Designing a nanobody against a CHC2-type zinc finger protein

The target is a zinc finger CHC2-type domain-containing protein from a Chloroflexota bacterium.

Target sequence: MTMVDLPALKRRNPLGDVVEASGVQLRGQGRVRQGVCPFHEEQEGSFTVYADSERWFCFGCGEGGDVLDYVRRIDGLSLPQAIVRLNGGAGCDTSAAVVGGGPRPPPPPPRAAPPAPPPQPPAPPG

Starting nanobody, numbered sequentially rather than by an antibody scheme: EVQLVESGGGLVQAGGSLRLSCAASGSISDFFLLGWYRQAPGKQRVVVASISEGDITNYSNSVKGRFTISRDNAKNTVYLQMNSLKPEDTAVYYCWLMDDYFTNYWGQGTQVTVSS

Co-folded model of the target and the binder:
């Protein structure tokens, strides 16, 4: 049984590359790139990839995460399934414990339900 | 929990300037994203400007070149400098922060009205 090294897995799978391989065209240069969100209907590019922190966020629908969160959401996968997908189909699909090779940021807790849309003013009287 | 209070809104003539401030009740230095949304009458709230933990800024196309987002971590304050204001910029402006857990914190909003 081999333990999966999550920091190494994420380094081998830069978020921008994974996002583009799934069919999202990212535009822009360098440390931030934007494209059309695959998780909600829009025509403007509110889906943003932050290369420095390897996190994505959509300013339109309020979803965000790291590369594992992206793969889980785009393909409807569990965390172990997403790990297998990014590890080229190899590795520990059999509930192997996740082992980081270095310090991990705190994992996101299970994400709360998507944030409610910002409040809107009351409709004018009809 | 962080509380946000916007200030600096008001009535201004087209072509004028305003500076919005957003005072946070706690440290802003560890937030992933800081920014401003606005909501024009009859429209949905949309992002105007954001600044990341790495000081990477983004602006909507309608405000690029006219608005500048900044922050002062020592004062726990986010700013939006708005120059060359147009009537189309009339809206309620909301301060917004998002932490590393993707939790959103919203201010109450400040009205900006640009008259022609």
């Amino acid at each position: 049984m081999t333990m999966v090294d999550l920091p190494a897995l994420k380094r081998r799978n830069p978020l921008g590359d994974v996002v583009e391989a799934s069919g999202v065209q990212l535009r822009g240069q360098g440390r931030v790139r934007q494209g059309v969100c695959p998780f909600h209907e829009e025509q403007e590019g509110s889906f943003t990839v932050y290369a420095d922190s390897e996190r994505w966020f959509c300013f339109g629908c309020g979803e965000g995460g790291d590369v594992l969160d992206y793969v889980r959401r785009i393909d409807g996968l569990s965390l172990p399934q997403a790990i297998v997908r990014l590890n080229g189909g190899a590795g520990c699909d059999t509930s192997a414990a996740v082992v980081g090779g270095g310090p991990r940021p705190p994992p996101p807790p299970p994400r709360a339900a998507p944030p409610a849309p910002p409040p809107q003013p009351p409709a004018p009287p009809g | 929990e962080v509380q946000l209070v916007e200030s600096g809104g008001g009535l201004v003539q087209a072509g004028g300037s305003l500076r919005l401030s957003c005072a946070a009740s706690g440290s802003i230095s560890d937030f992933f994203l800081l920014g401003w949304y606005r909501q024009a009458p009859g429209k949905q709230r949309v992002v105007v400007a954001s600044i990341s933990e790495g000081d990477i800024t983004n602006y909507s196309n309608s405000v690029k070149g006219r608005f500048t987002i900044s922050r002062d971590n020592a004062k726990n304050t986010v700013y939006l400098q708005m120059n060359s204001l147009k009537p189309e910029d009339t809206a309620v402006y909301y301060c917004w922060l998002m932490d590393d857990y993707f939790t959103n914190y919203w201010g109450q909003g400040t009205q900006v009205t640009v008259s022609s």

All structures and effects on binding described here are computed estimates, and none has been tested by experiment.

1. The replacements F32->N/I56->M/Y101->F are predicted to weaken binding greatly. In the starting binder, F32 in CDR1 lies against target Y50 and R55, I56 in CDR2 meets target R31 and V32, and Y101 in CDR3 has no stable partner. The variant cannot be placed reliably on the target, so loss of the aromatic ring at position 32 is only a possible cause.

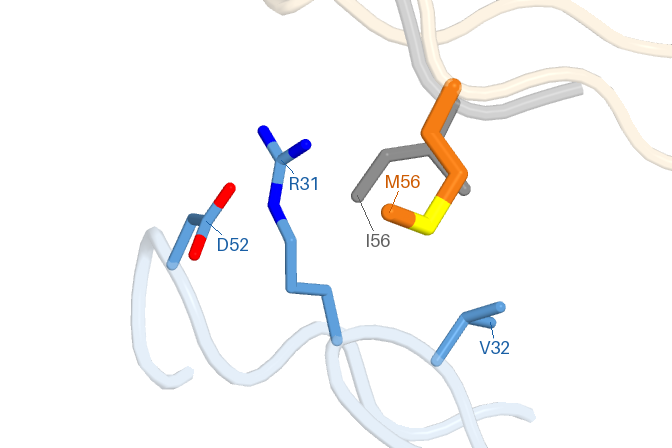
I56->M overlaid on the earlier pose, with the old side chain in gray, the new one in orange and target R31, V32 and D52 in blue. The close-ups each come from a single predicted structure, whose polar contacts are dashed; only those that persist from model to model count as bonds in the text.

2. F32->Y/N58->D/D100->T scores far below the starting design. It adds a hydroxyl to the ring beside target Y50, puts a charge where binder N58 grazes target V32, Q34 and T48, and removes the salt bridge from D100 in CDR3 to target R55. With no dependable model of the complex, these effects cannot be separated.

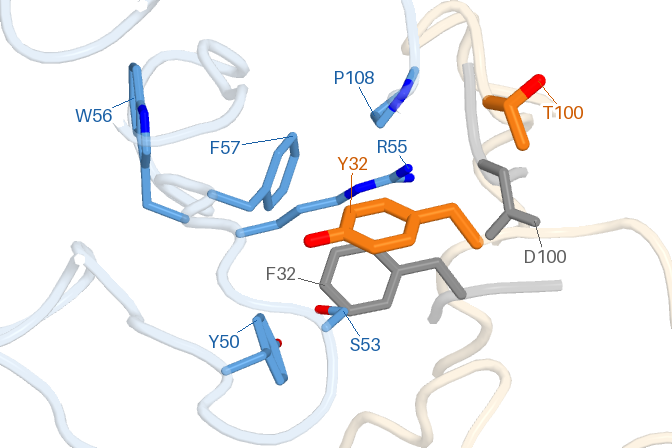
F32->Y/D100->T near target Y50, R55 and F57.

3. S50->A/G54->I/N104->L is predicted to be strongly deleterious. Beforehand, binder S50 and G54 in CDR2 sit against target F59 and at the edge of R31, respectively, while N104 in CDR3 meets target P115. The new arrangement is uncertain. A branched isoleucine may fit poorly where glycine allows the loop to bend freely.

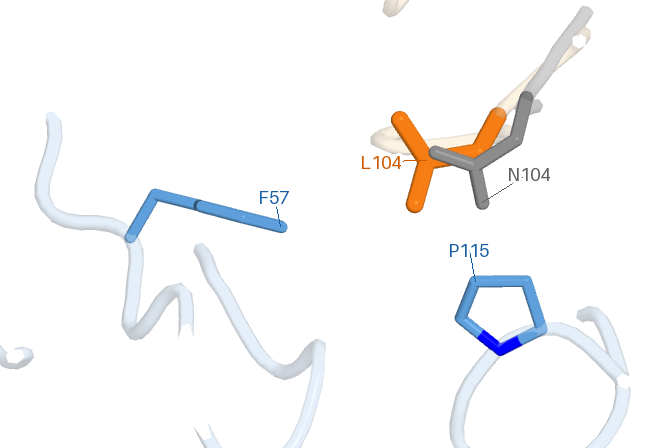
N104->L with target F57 and P115.

4. With E53->Y/M98->F/N104->D, predicted affinity is much lower. Position 53 in CDR2 loses its salt bridge to target R55, and position 104 leaves target P115. In CDR3, F98 meets target F57 as methionine does, but binder F102 loses that ring as the nanobody shifts. Gains elsewhere, including a hydrogen bond from binder N58 to target Y50, apparently fail to compensate.

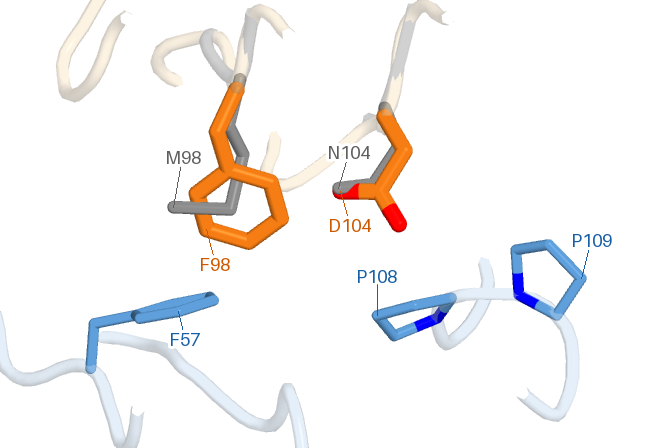
M98->F/N104->D near target F57, P108 and P109, with the old binder overlaid on the new pose.

5. S50->I/I56->D/Y101->W is predicted to destabilize the complex. Binder D56 forms a salt bridge with target R31 and keeps V32, I50 stays on target F59, and W101 finds no lasting partner. In the shifted complex, binder N58 reaches target F59, but L33 and W96 lose it, and F102 loses target F57. The disturbed hydrophobic packing plausibly outweighs the new charge pair.

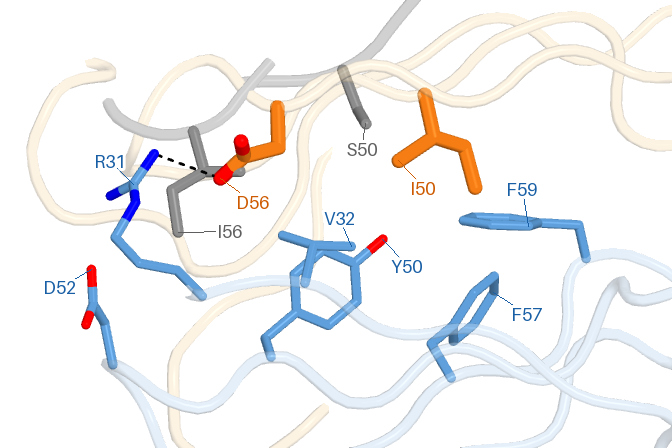
S50->I/I56->D with target R31, V32 and F59.

6. G54->N/N58->P/Y101->W is predicted to strengthen binding and becomes the running best. Binder N54 now rests against target D52, and W101 reaches target P106 and P107, whose rings suit an aromatic partner. P58 makes only light contact, with target Q34 and Y50, but may stiffen CDR2. Since W101 has no stable partner in round 5, its contribution seems to depend on the accompanying replacements.

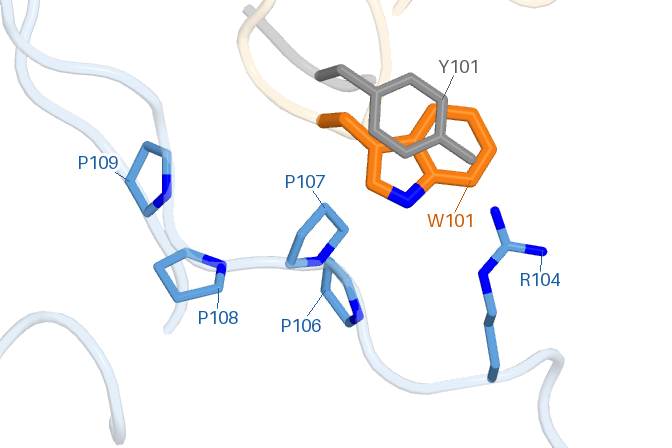
Y101->W beside target R104 and P106 to P109.

7. L33->R/E53->M/W101->A scores far below the new running best and yields no trustworthy pose. L33 in CDR1 normally nestles among target Y50, F57 and F59, where a charged arginine is probably costly to bury. The other replacements remove the acid paired with target R55 and the ring lying on target P106 and P107.

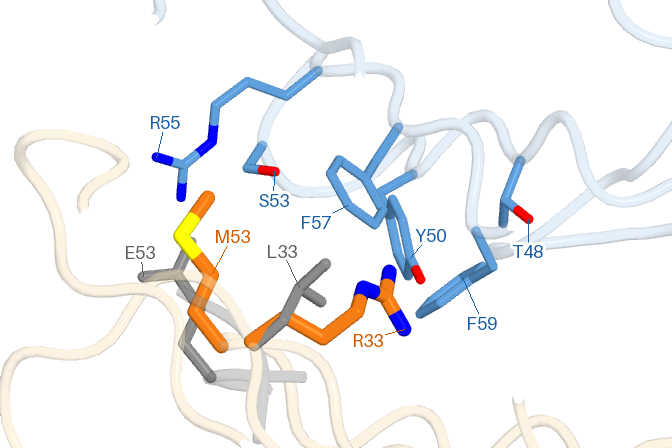
L33->R/E53->M overlaid on the earlier pose, with target Y50, R55, F57 and F59.

8. S50->T/S52->A/M98->Y is predicted to weaken binding substantially. The three positions keep their respective target partners, F59, Y50 and F57, and Y98 adds a hydrogen bond to the backbone of target G64. However, the binder moves: framework Y37 loses its hydrogen bond to the target F59 backbone, and F102 leaves target F57. As in round 4, an aromatic at 98 may crowd out F102.

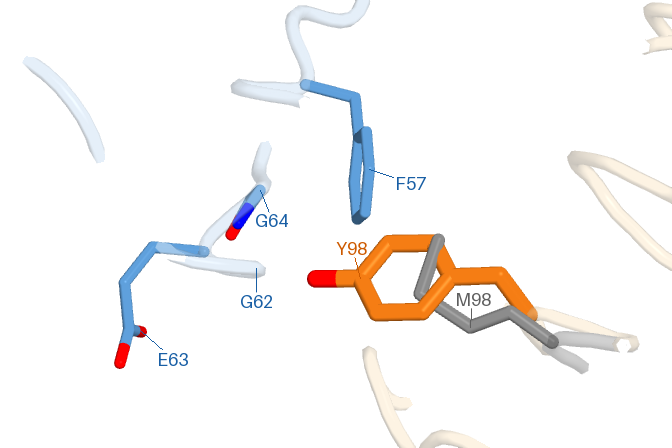
M98->Y with target F57, G62, E63 and G64.

9. For L33->G/S52->G/F102->L, predicted affinity is far lower. The glycines give up the packing on target Y50 and only brush F59. Binder F102 covers target R55, F57, G64 and G65, whereas L102 meets Y50 and R55 in a different binding arrangement. Removing so much side-chain surface probably leaves too little to hold the original orientation.

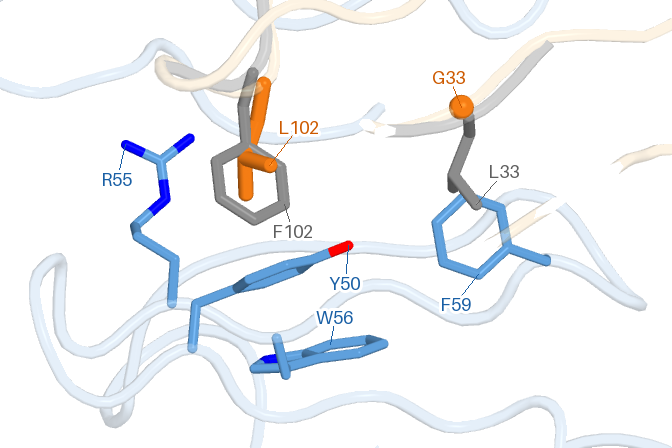
L33->G/F102->L near target Y50, R55 and F59, with the old binder overlaid on the new pose.

10. F32->G/P58->T/W96->A is predicted to destabilize the complex severely. It strips away the binder rings that cover target Y50 and R55 (F32) and target F57 and F59 (W96, in CDR3), along with the lightly engaged proline. No reliable pose emerges, but lost aromatic surface is a reasonable explanation.

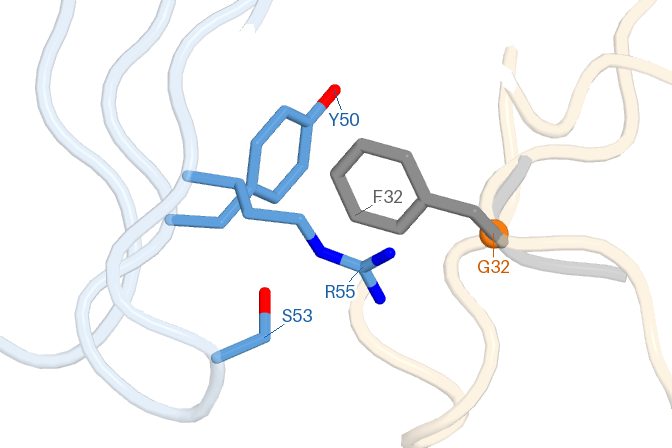
F32->G overlaid on the earlier pose, with target Y50, S53 and R55.

11. The combination L33->F/S52->Q/D100->P is predicted to be highly deleterious, and its contacts cannot be assigned. Binder positions 33 and 52 both adjoin target Y50, so enlarging them together may overfill the space. Proline at 100 also removes the salt bridge to target R55 and restricts the CDR3 backbone.

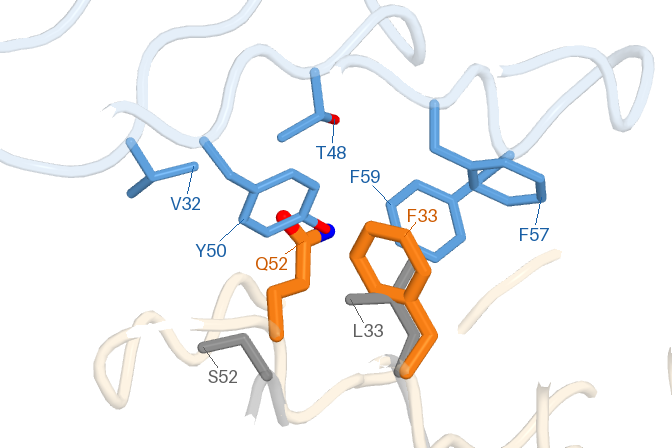
L33->F/S52->Q overlaid on the earlier pose, with target Y50, F57 and F59.

12. L33->H/W96->Y/F102->P scores far below the running best. All three original side chains touch target F57, and the variant has no well-defined placement. A more polar residue at 33, a smaller ring at 96 and no aromatic at 102 probably dismantle the hydrophobic cluster around that phenylalanine.

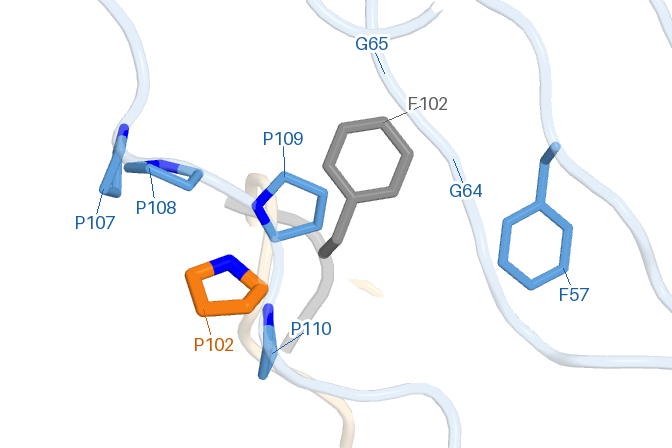
F102->P overlaid on the earlier pose, with target F57, G64 and G65.

13. L33->V/S52->D/M98->L is predicted to be beneficial, and all three replacements are carried forward. The shorter V33 keeps target Y50 and F59 but no longer reaches F57. Binder D52 stays on target Y50, and L98 on target F57. A shift brings framework R45 to target Q120 and takes binder I56 off target R31. These contacts do not clearly explain the gain.

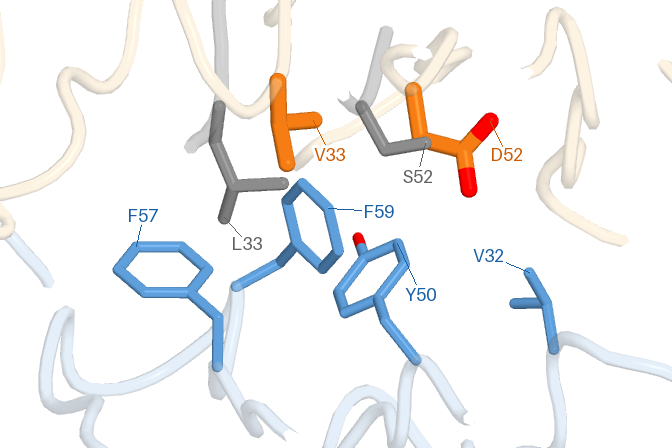
L33->V/S52->D with target V32, Y50, F57 and F59.

14. V33->L/L34->I/D100->N is predicted to be neutral, so the running best is unchanged. Binder L33 regains target F57 as the pose adjusts, position 34 remains without a stable contact, and N100 replaces the salt bridge to target R55 with a hydrogen bond. Either an uncharged partner suffices here, or the restored leucine offsets a loss.

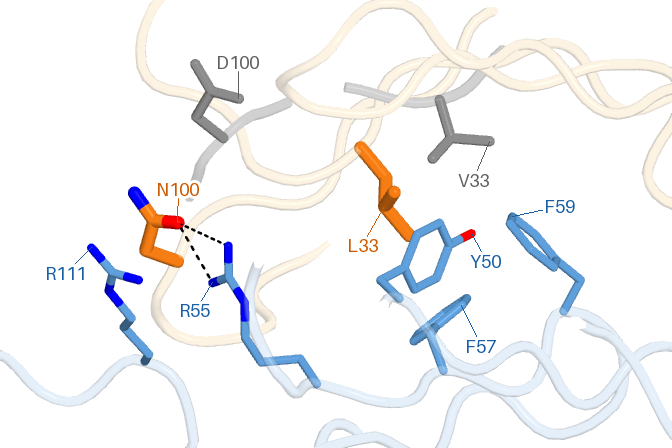
V33->L/D100->N with target Y50, R55, F57 and F59.

15. Predicted affinity is sharply lower for L98->I/D100->G/F102->L. These CDR3 replacements reshape the side chain on target F57, remove an acid facing target R55, and take away the ring over target G64 and G65. The new pose is unresolved. Unlike asparagine in round 14, glycine cannot offer the arginine a side-chain hydrogen bond, which may be part of the cost.

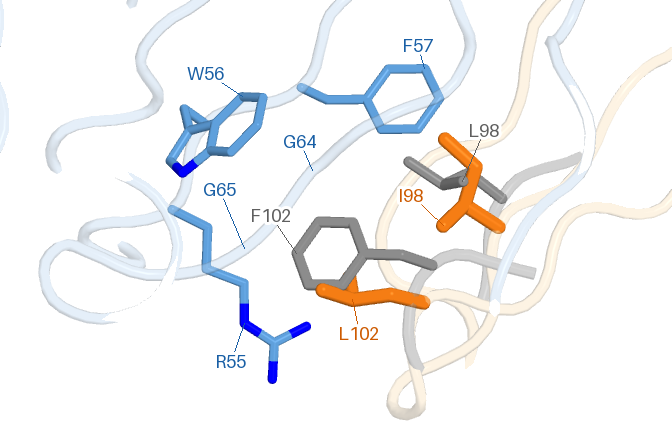
L98->I/F102->L with target R55, F57, G64 and G65.

16. V33->L/T57->I/F102->W is predicted to stabilize the complex and becomes the running best. Binder L33 and W102 each add target F57 to their predecessors' contacts, while I57 has no steady partner. The binder shifts so that I56 regains target R31 and P58 settles on target V32 and Q34, although Y37 loses its packing against target F59. Because V33->L also appears in the neutral round 14, the broader tryptophan ring is a plausible contributor, though its effect is not isolated.

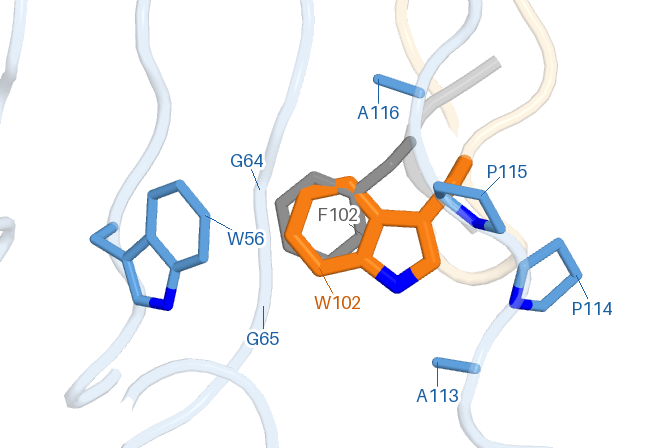
F102->W with target W56, G64, G65 and A113 to A116.

17. E53->D/D100->E/N104->L is predicted to weaken binding greatly, leaving no credible pose. In the running best both acids pair with target R55, and N104 has no stable contact. The charges are preserved, so side-chain reach may matter. Leucine at 104 could also be responsible, since it appears in round 3 as well.

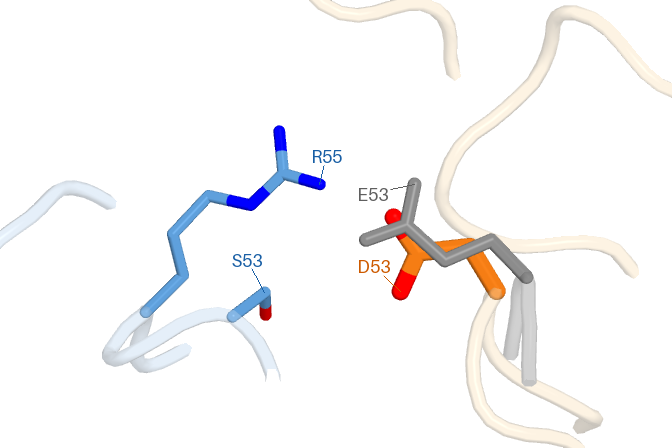
E53->D overlaid on the earlier pose, with target S53 and R55.

18. L33->N/Y59->R/L98->D scores far below the running best. Both leucines lie against target F57, where an amide and a carboxylate would probably shed water without finding polar partners. Binder Y59 hydrogen-bonds to target Q34 through its backbone, which arginine could also do, but the model is too uncertain to show whether it does.

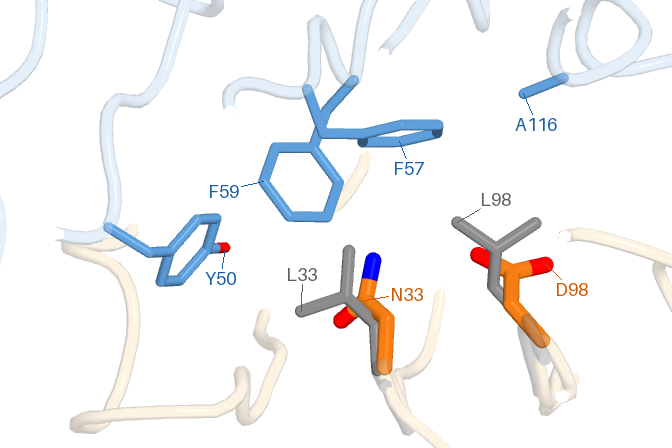
L33->N/L98->D overlaid on the earlier pose, with target Y50, F57 and F59.

The best design overall comes from round 16. It carries S52->D/G54->N/T57->I/N58->P/M98->L/Y101->W/F102->W, has a confidently modelled interface, and has a predicted affinity far higher than that of the start.

Final sequence: EVQLVESGGGLVQAGGSLRLSCAASGSISDFFLLGWYRQAPGKQRVVVASIDENDIIPYSNSVKGRFTISRDNAKNTVYLQMNSLKPEDTAVYYCWLLDDWWTNYWGQGTQVTVSS

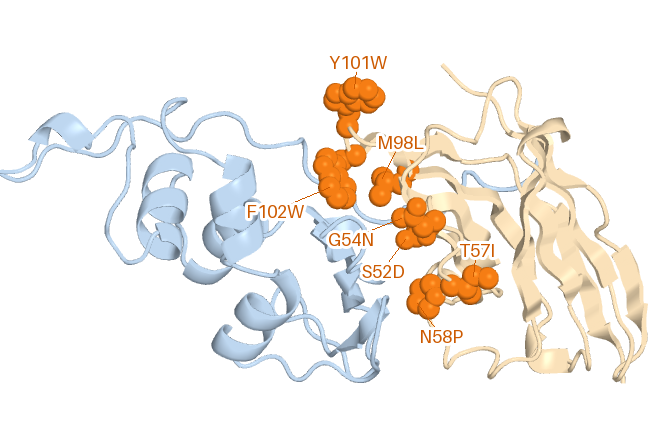
The whole final complex, with the target in pale blue, the binder in pale orange and the side chains that differ from the start as orange spheres.

The predictions favor a binder that closely covers the target's aromatic patch of Y50, F57 and F59. This calls for medium-sized aliphatic side chains at binder positions 33 and 98, both leucine in the best design, with aromatic F32 and W96 alongside. A large aromatic at 102 spans target R55, F57, G64 and G65. Binder V47 and S50 flank target F59, and Y37 hydrogen-bonds to its backbone.

Around this patch, the predictions favor binder E53 and D100 as partners for target R55, though asparagine at 100 is tolerated in one combination. In CDR2, binder D52 lies on target Y50, the nonpolar I56 and P58 cover the region around target V32, and the Y59 backbone bonds to target Q34.

Since every round combines replacements, the cautions about single positions are inferences. The predictions disfavor glycine and polar or aromatic residues at binder position 33, aromatics or an acid at 98, β-branched residues at 50, loss of the rings at 32, 96 and 102, and changes in the length of the acids facing target R55. They also disfavor adding a salt bridge or hydrogen bond at the expense of the packing around target F57 and F59.